# Side-chain changes in a minibinder against an alphaproteobacterial thioesterase

The target was a thioesterase from Alphaproteobacteria.

Target sequence: MSEKMVVSPLQRFADFTVSYQGMFYPMETDHMGHANVRYYSRVFNESAYFTFTTVGITPNYMRKNNRGMAAITENYEYKREILPGDLIQVRSCLINFTPKSLHVWAVMIDPCTDEICSINDQICVSLDTIKRKSVPWPKKIFENGRKMIRSRPKIQ

Starting minibinder: GLTAETRAKLKALLERLLKRARETKDFRLAYRAARGIVSAANELHAENPEPSEEEVAGKKAFMADVSRQFRAVVQEFNEKGLLPKNPHNR

Folding the sequences together gives this model.
Amino acid sequence: MSEKMVVSPLQRFADFTVSYQGMFYPMETDHMGHANVRYYSRVFNESAYFTFTTVGITPNYMRKNNRGMAAITENYEYKREILPGDLIQVRSCLINFTPKSLHVWAVMIDPCTDEICSINDQICVSLDTIKRKSVPWPKKIFENGRKMIRSRPKIQ
Amino acid sequence: GLTAETRAKLKALLERLLKRARETKDFRLAYRAARGIVSAANELHAENPEPSEEEVAGKKAFMADVSRQFRAVVQEFNEKGLLPKNPHNR
């Protein structure tokens, strides 16, 4: 009967990292006047870098240690169209953390309607930027990442 | 909770801030106002695990109005060339 009995996206993901907040700008439209794929890619990529900081993978860490992050897989789902001037919020978590890689799951929510707009997940590897090959995380980062893993959310 | 009184106060604040943003041509002020009001409304609503039917319906109407007002500011600023360029290009 009442839709209020269903846990809303903002409530469901309340304890996830708020990894991006923004709006959709008019100049980022497709031919139908909606957000284009470049908008989603930009937002989720920025969100992922913010999420990395929660376990200590910061710009300072990467610069001082000649480290980078390389996405090896990316998956996108588009649930609702976004119009110019719509506000958006991305919430993220880690769903896997291995000695050389991590898996970020992220959901884009319209905070006015409290509805899911899009979903992204990415597998990223720790990269030695000099040797251009994967390299294990430092112990502290790996331990932090292992503690923060959540089950992958199921979205209809 | 997000009561009718609180929604009225938030609405008045939003309208004042959007008016100031238009007067000063300050898009960042408009954006921060809209984002902040939406965040505050969601937080207040979440404080009450059993909101009344009036509070549920009121929140929905309130949020639609915030979105409408902010999108109108976006439209106006876009037409006047007052929107910032793509944030990534800044």
């Amino acid at each position: 009967m009442s839709e209020k009995m269903v846990v809303s996206p903002l409530q469901r993901f309340a304890d996830f990292t708020v990894s991006y907040q923004g709006m959709f700008y008019p100049m980022e439209t497709d031919h139908m006047g909606h957000a284009n794929v470049r908008y989603y890619s930009r937002v989720f990529n920025e969100s992922a870098y913010f999420t990395f900081t929660t376990v200590g993978i910061t710009p300072n860490y990467m610069r001082k240690n000649n480290r980078g992050m390389a996405a090896i897989t990316e998956n996108y789902e588009y649930k609702r169209e976004i119009l110019p001037g719509d506000l958006i919020q991305v919430r993220s978590c880690l769903i896997n953390f291995t000695p050389k890689s991590l898996h970020v799951w992220a959901v884009m929510i319209d905070p006015c309607t409290d509805e899911i707009c899009s979903i992204n997940d990415q597998i990223c590897v720790s990269l030695d930027t000099i040797k251009r090959k994967s390299v294990p995380w430092p112990k502290k980062i790996f331990e932090n990442g292992r503690k923060m893993i959540r089950s992958r959310p199921k979205i209809q | 909770g997000l009561t009718a009184e609180t929604r009225a106060k938030l609405k008045a604040l939003l309208e004042r801030l959007l008016k100031r943003a238009r007067e000063t041509k300050d898009f960042r002020l408009a954006y921060r106002a809209a984002r902040g009001i939406v965040s505050a409304a969601n937080e207040l609503h979440a404080e009450n695990p059993e909101p009344s039917e009036e509070e549920v319906a009121g929140k929905k109407a309130f949020m639609a109005d915030v979105s409408r007002q902010f999108r109108a500011v976006v439209q106006e600023f876009n037409e006047k060339g007052l929107l910032p360029k793509n944030p990534h290009n800044r």

All structures and binding effects described here were predicted by a model, and none was measured.

## 1. V56E

V56E sent computed binding sharply down. Neither valine nor glutamate at this position in the binder's third helix made steady contact with the target, so the contacts did not explain the loss.

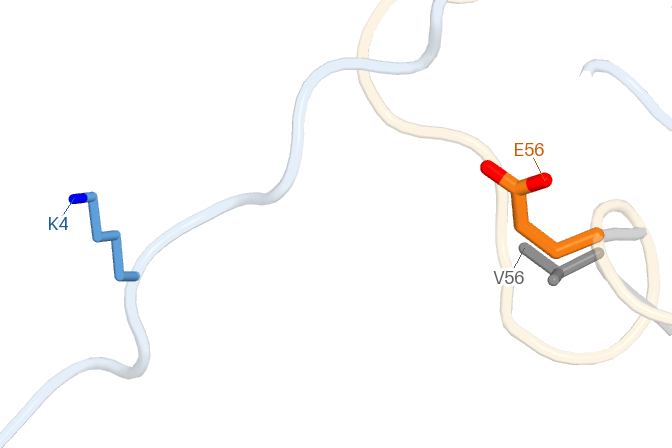
V56E near target Lys4, with the old side chain in gray, the new one in orange and the target in blue. The close-ups each come from a single predicted structure, whose polar contacts are dashed; the text counts only contacts that most of the models share.

## 2. K85R + N86E

K85R + N86E outperformed the start in silico and became the best design so far. In this binder loop, Asn86 had only grazed target Met27 and Glu28, whereas Glu86 packed against target Tyr25 and formed a salt bridge with target Arg42. Arg85 brushed Tyr25, where lysine had made no lasting contact. The new charge pair was a plausible reason for the gain, though neither substitution was tested alone.

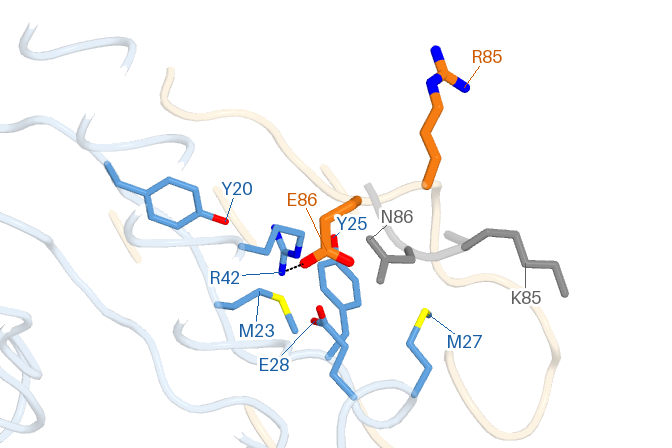
K85R + N86E, with target Tyr25, Met27, Glu28 and Arg42.

## 3. V38W + L83F

With V38W + L83F, the modelled interface deteriorated badly. Val38, in the binder's second helix, had fitted against target Leu87, Pro111 and Cys112, and loop residue Leu83 against target Tyr25 and Pro26. The variant could not be placed on the target with confidence. Either aromatic ring may have been too bulky for its site.

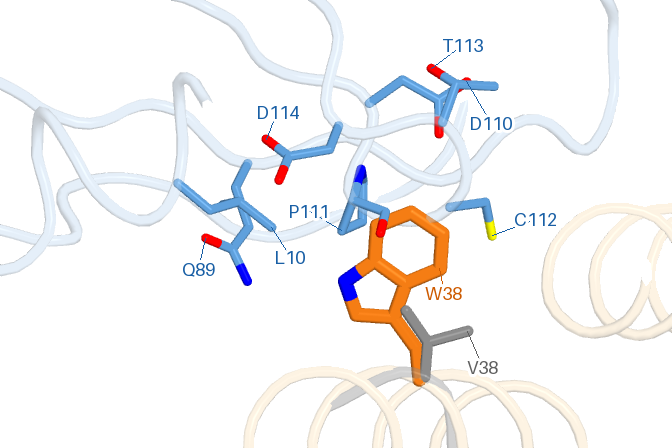
V38W near target Pro111 and Cys112, with the variant laid onto the earlier design's pose.

## 4. V56E

V56E, now in the design carrying Arg85 and Glu86, again underperformed by a wide margin in silico. As before, neither side chain had a steady partner on the target. Replacing a hydrophobic residue with a charge may have disturbed the binder's own packing.

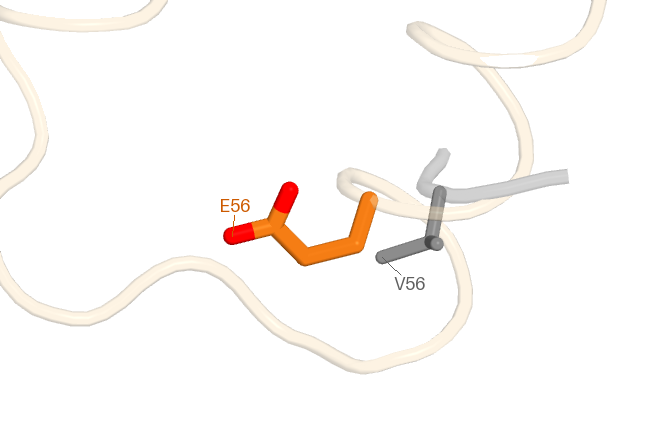
V56E, with no target residue close enough to be drawn.

## 5. F27L

Computed binding fell steeply with F27L. Phe27, in the binder's second helix, had lain against target Met23 and Tyr25. Leucine kept only Tyr25, and the binder shifted on the target. The broad ring was probably needed to span both residues and hold the pose.

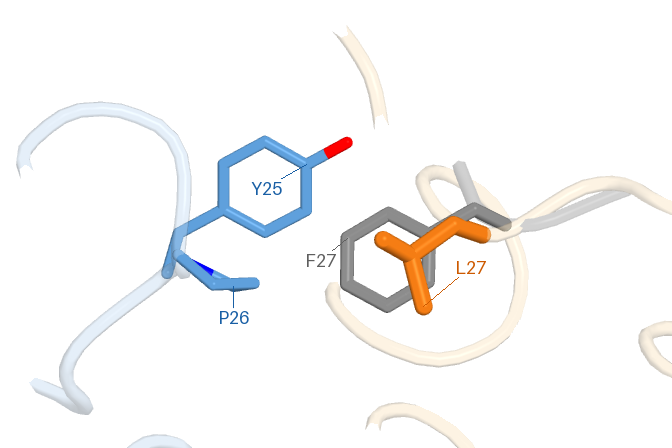
F27L beside target Tyr25 and Pro26, with the old binder laid onto the new pose.

## 6. R35H

R35H left computed binding essentially unchanged and was not kept. Arg35, in the binder's second helix, had packed only against Gln21 on a target strand. Histidine added target Leu87 and a hydrogen bond to the Gly22 backbone. Meanwhile, binder Tyr31 lost Leu87 and gained a hydrogen bond to the Gln21 backbone, so the changes may have roughly cancelled.

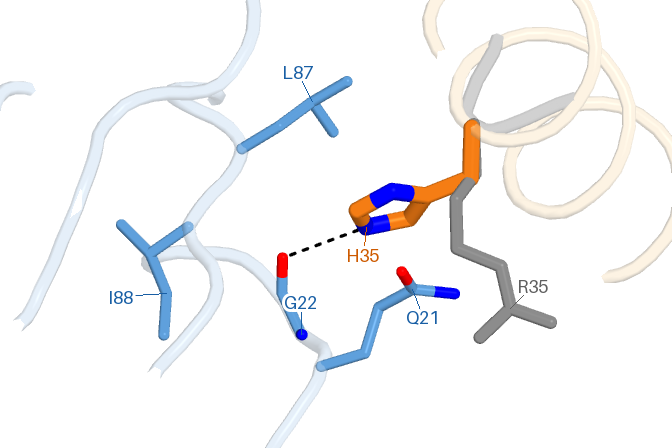
R35H, with target Gln21, Gly22, Leu87 and Ile88.

## 7. Y31W + E86T

Y31W + E86T greatly underperformed the best design so far in silico. Binder Tyr31 had packed against target Gly22, Met23 and Leu87 and hydrogen-bonded to the Gly22 backbone. Tryptophan reached Gln21 but gave up Met23 and that bond. In the binder loop, the short, neutral Thr86 lost the salt bridge to target Arg42 and only skimmed Tyr25. Either substitution could have been responsible.

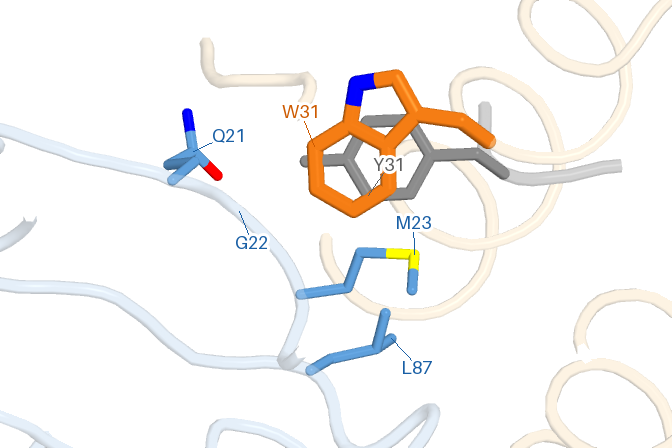
Y31W, with target Gln21, Gly22, Met23 and Leu87.

## 8. R35W

R35W improved the modelled interface, giving a new best design so far. Where arginine had met only target Gln21, tryptophan also covered Leu87, Ile88 and Pro111 and hydrogen-bonded to the Gly22 backbone. Binder Tyr31 lost its own bond to Gly22 and its contact with Leu87. Histidine had also reached Leu87 and Gly22, without benefit, so the larger ring's extension to the hydrophobic Ile88 and Pro111 probably made the difference.

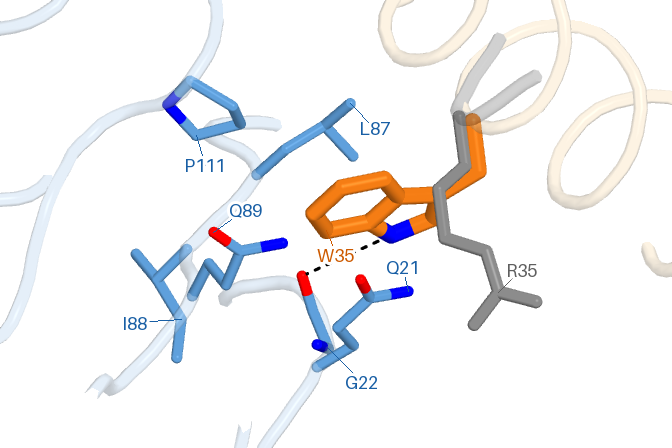
R35W, with target Gln21, Gly22, Leu87, Ile88 and Pro111.

## 9. R71K

R71K made no appreciable difference in silico and was set aside. Like arginine, lysine at this position in the binder's third helix packed against target Gly85 and formed a salt bridge with Asp86, suggesting that either positive side chain would serve. Binder Lys59 lost its salt bridge to target Asp114 at no evident cost.

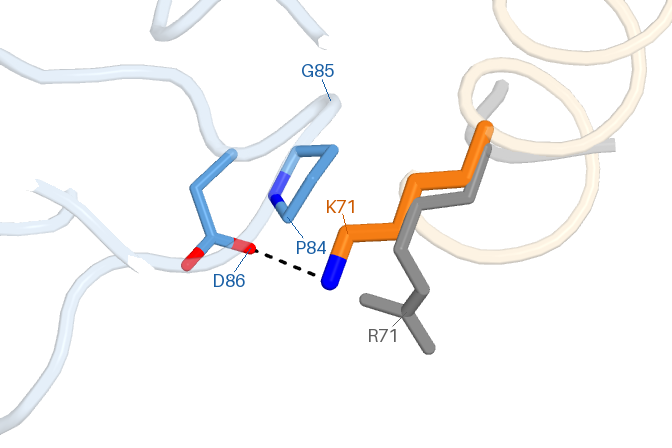
R71K, with target Pro84, Gly85 and Asp86.

## 10. F70Q + V74A

The modelled interface deteriorated with F70Q + V74A, both in the binder's third helix. Phe70 had packed against target Met23 and Leu87, which the polar glutamine touched only lightly. Ala74 retained valine's contacts with target Met23 and Pro26 but no longer reached Gly85. Thinner hydrophobic cover was the likely cause, though the two substitutions could not be separated.

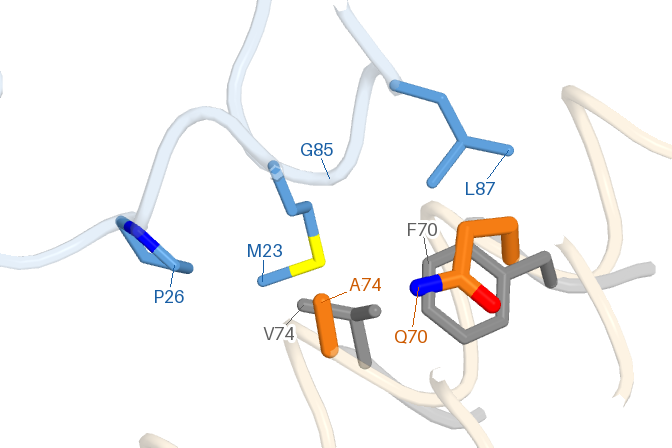
F70Q + V74A, with target Met23, Pro26, Gly85 and Leu87.

## 11. K59R

Computed binding held level with K59R, which was not carried forward. In the binder's third helix, arginine traded lysine's salt bridge with target Asp114 for hydrogen bonds to the backbone of Pro111 and Cys112. Binder Asn42 also lost touch with target Leu10. One polar attachment seemed about as useful as the other.

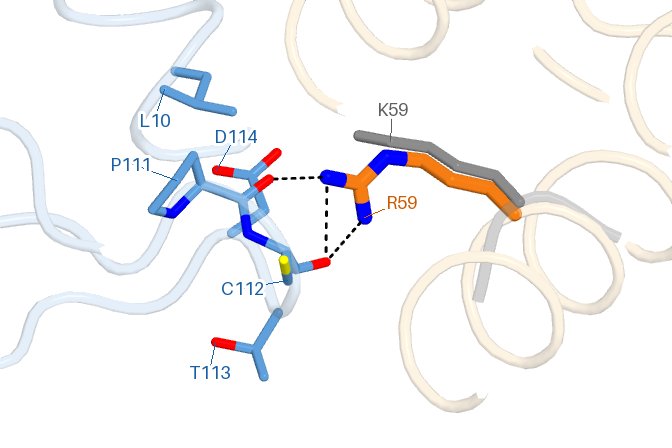
K59R, with target Leu10, Pro111, Cys112 and Asp114.

## 12. A34F

A34F lowered computed binding. Ala34, in the binder's second helix, had just touched target Leu87, but phenylalanine found no steady contact. Nearby, binder Trp35 lost its hydrogen bond to target Gly22, and binder Val38 came away from Leu87. The added bulk apparently unsettled its neighbors.

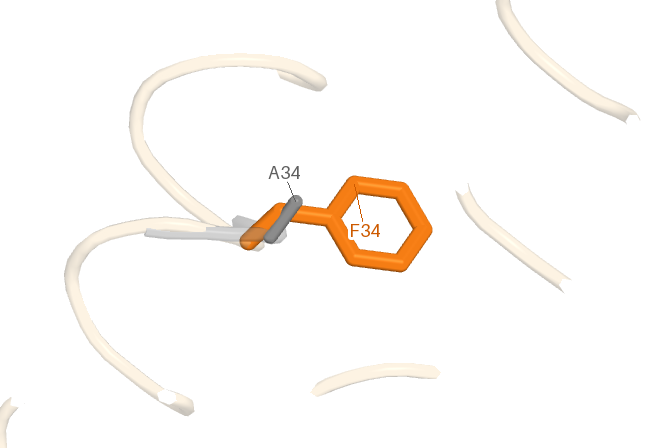
A34F, with no target residue close enough to be drawn.

## 13. R71K + L83M

R71K + L83M performed on a par with the best design so far in silico and was not adopted. Binder Lys71 again preserved the salt bridge with target Asp86. In the loop, Leu83 had rested on target Pro26 and Met27, whereas methionine moved to Tyr25, which binder Phe27 no longer touched. This looked like an even exchange of hydrophobic contacts.

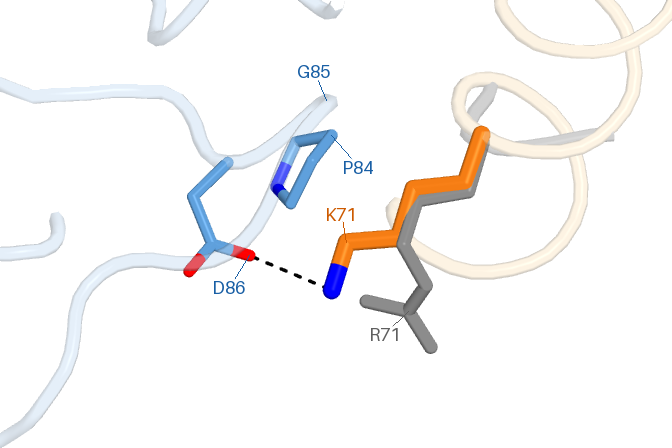
R71K, with target Pro84, Gly85 and Asp86.

## 14. S67N + R71K

With S67N + R71K, the modelled interface neither improved nor deteriorated, and the pair was dropped. In the binder's third helix, Asn67 packed against target Cys112, which serine had only grazed, while Lys71 maintained the bridge to target Asp86. Since R71K alone had been neutral, the extra contact seemed to add little.

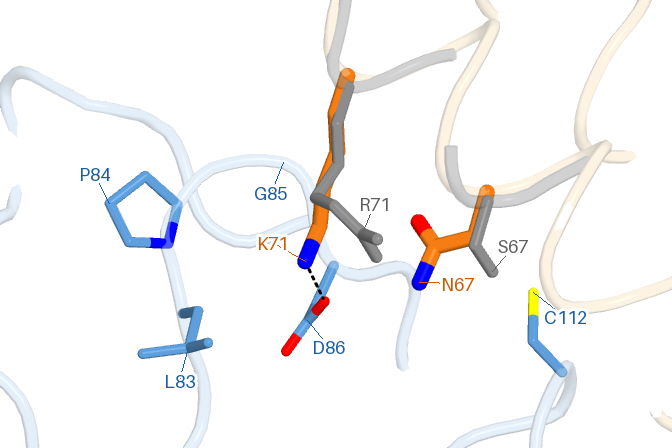
S67N + R71K, with target Gly85, Asp86 and Cys112.

## 15. N42F + F70S

N42F + F70S caused a large drop in computed binding. In the binder's second helix, Phe42 kept asparagine's contact with target Leu10 but could not replace its hydrogen bond to the Pro111 backbone. Binder Ser70 bonded to the target's Gly85 backbone but gave up the ring's packing on Met23 and Leu87. Binder Val38 also lost target Cys112. Either substitution may have driven the decline.

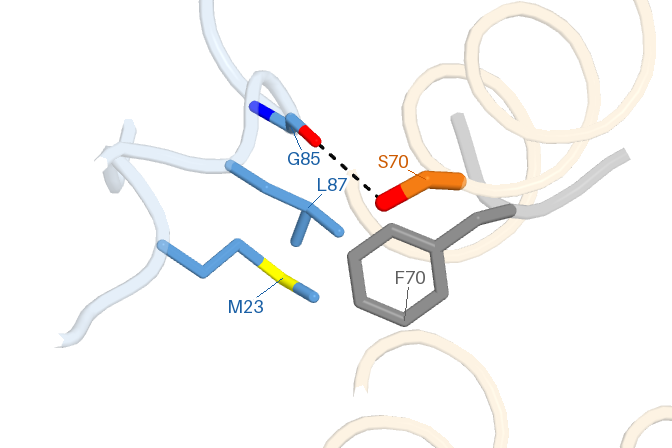
F70S, with target Met23, Gly85 and Leu87.

## The final design

The best design overall came from variant 8 and carried R35W + K85R + N86E. It far outperformed the start in silico, with a confidently predicted interface.

Final sequence: GLTAETRAKLKALLERLLKRARETKDFRLAYRAAWGIVSAANELHAENPEPSEEEVAGKKAFMADVSRQFRAVVQEFNEKGLLPREPHNR

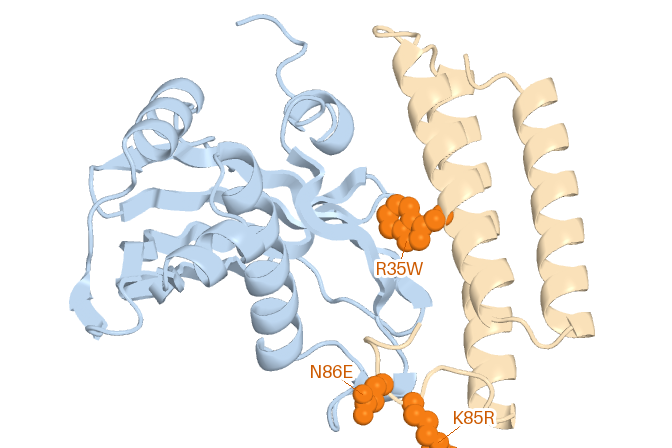
The final complex, with the target in pale blue, the binder in pale orange and side chains that differ from the start as orange spheres.

## What this target wants from a binder

The predictions favored hydrophobic cover over target Met23, Tyr25, Pro26, Leu87 and Pro111. The clearest single-substitution evidence was for binder Trp35, a large ring that also hydrogen-bonded to the target backbone, and Phe27, which spanned Met23 and Tyr25. Binder Tyr31, Val38, Phe70 and Val74 filled out this surface, with Asn42 bonding to the target's Pro111 backbone. These five were changed only in pairs, always unfavorably.

Among the binder's charges, lysine and arginine served equally at 59 and at 71, near target Asp114 and Asp86 respectively. The loop did better with Arg85 and Glu86 together, although Glu86's bridge to target Arg42 was not among the final model's contacts. Position 83 tolerated leucine or methionine.

The predictions argued against glutamate at binder position 56, a bulky ring at 34 and leucine at 27. Less certainly, they disfavored tryptophan at 38 and polar replacements for Phe70.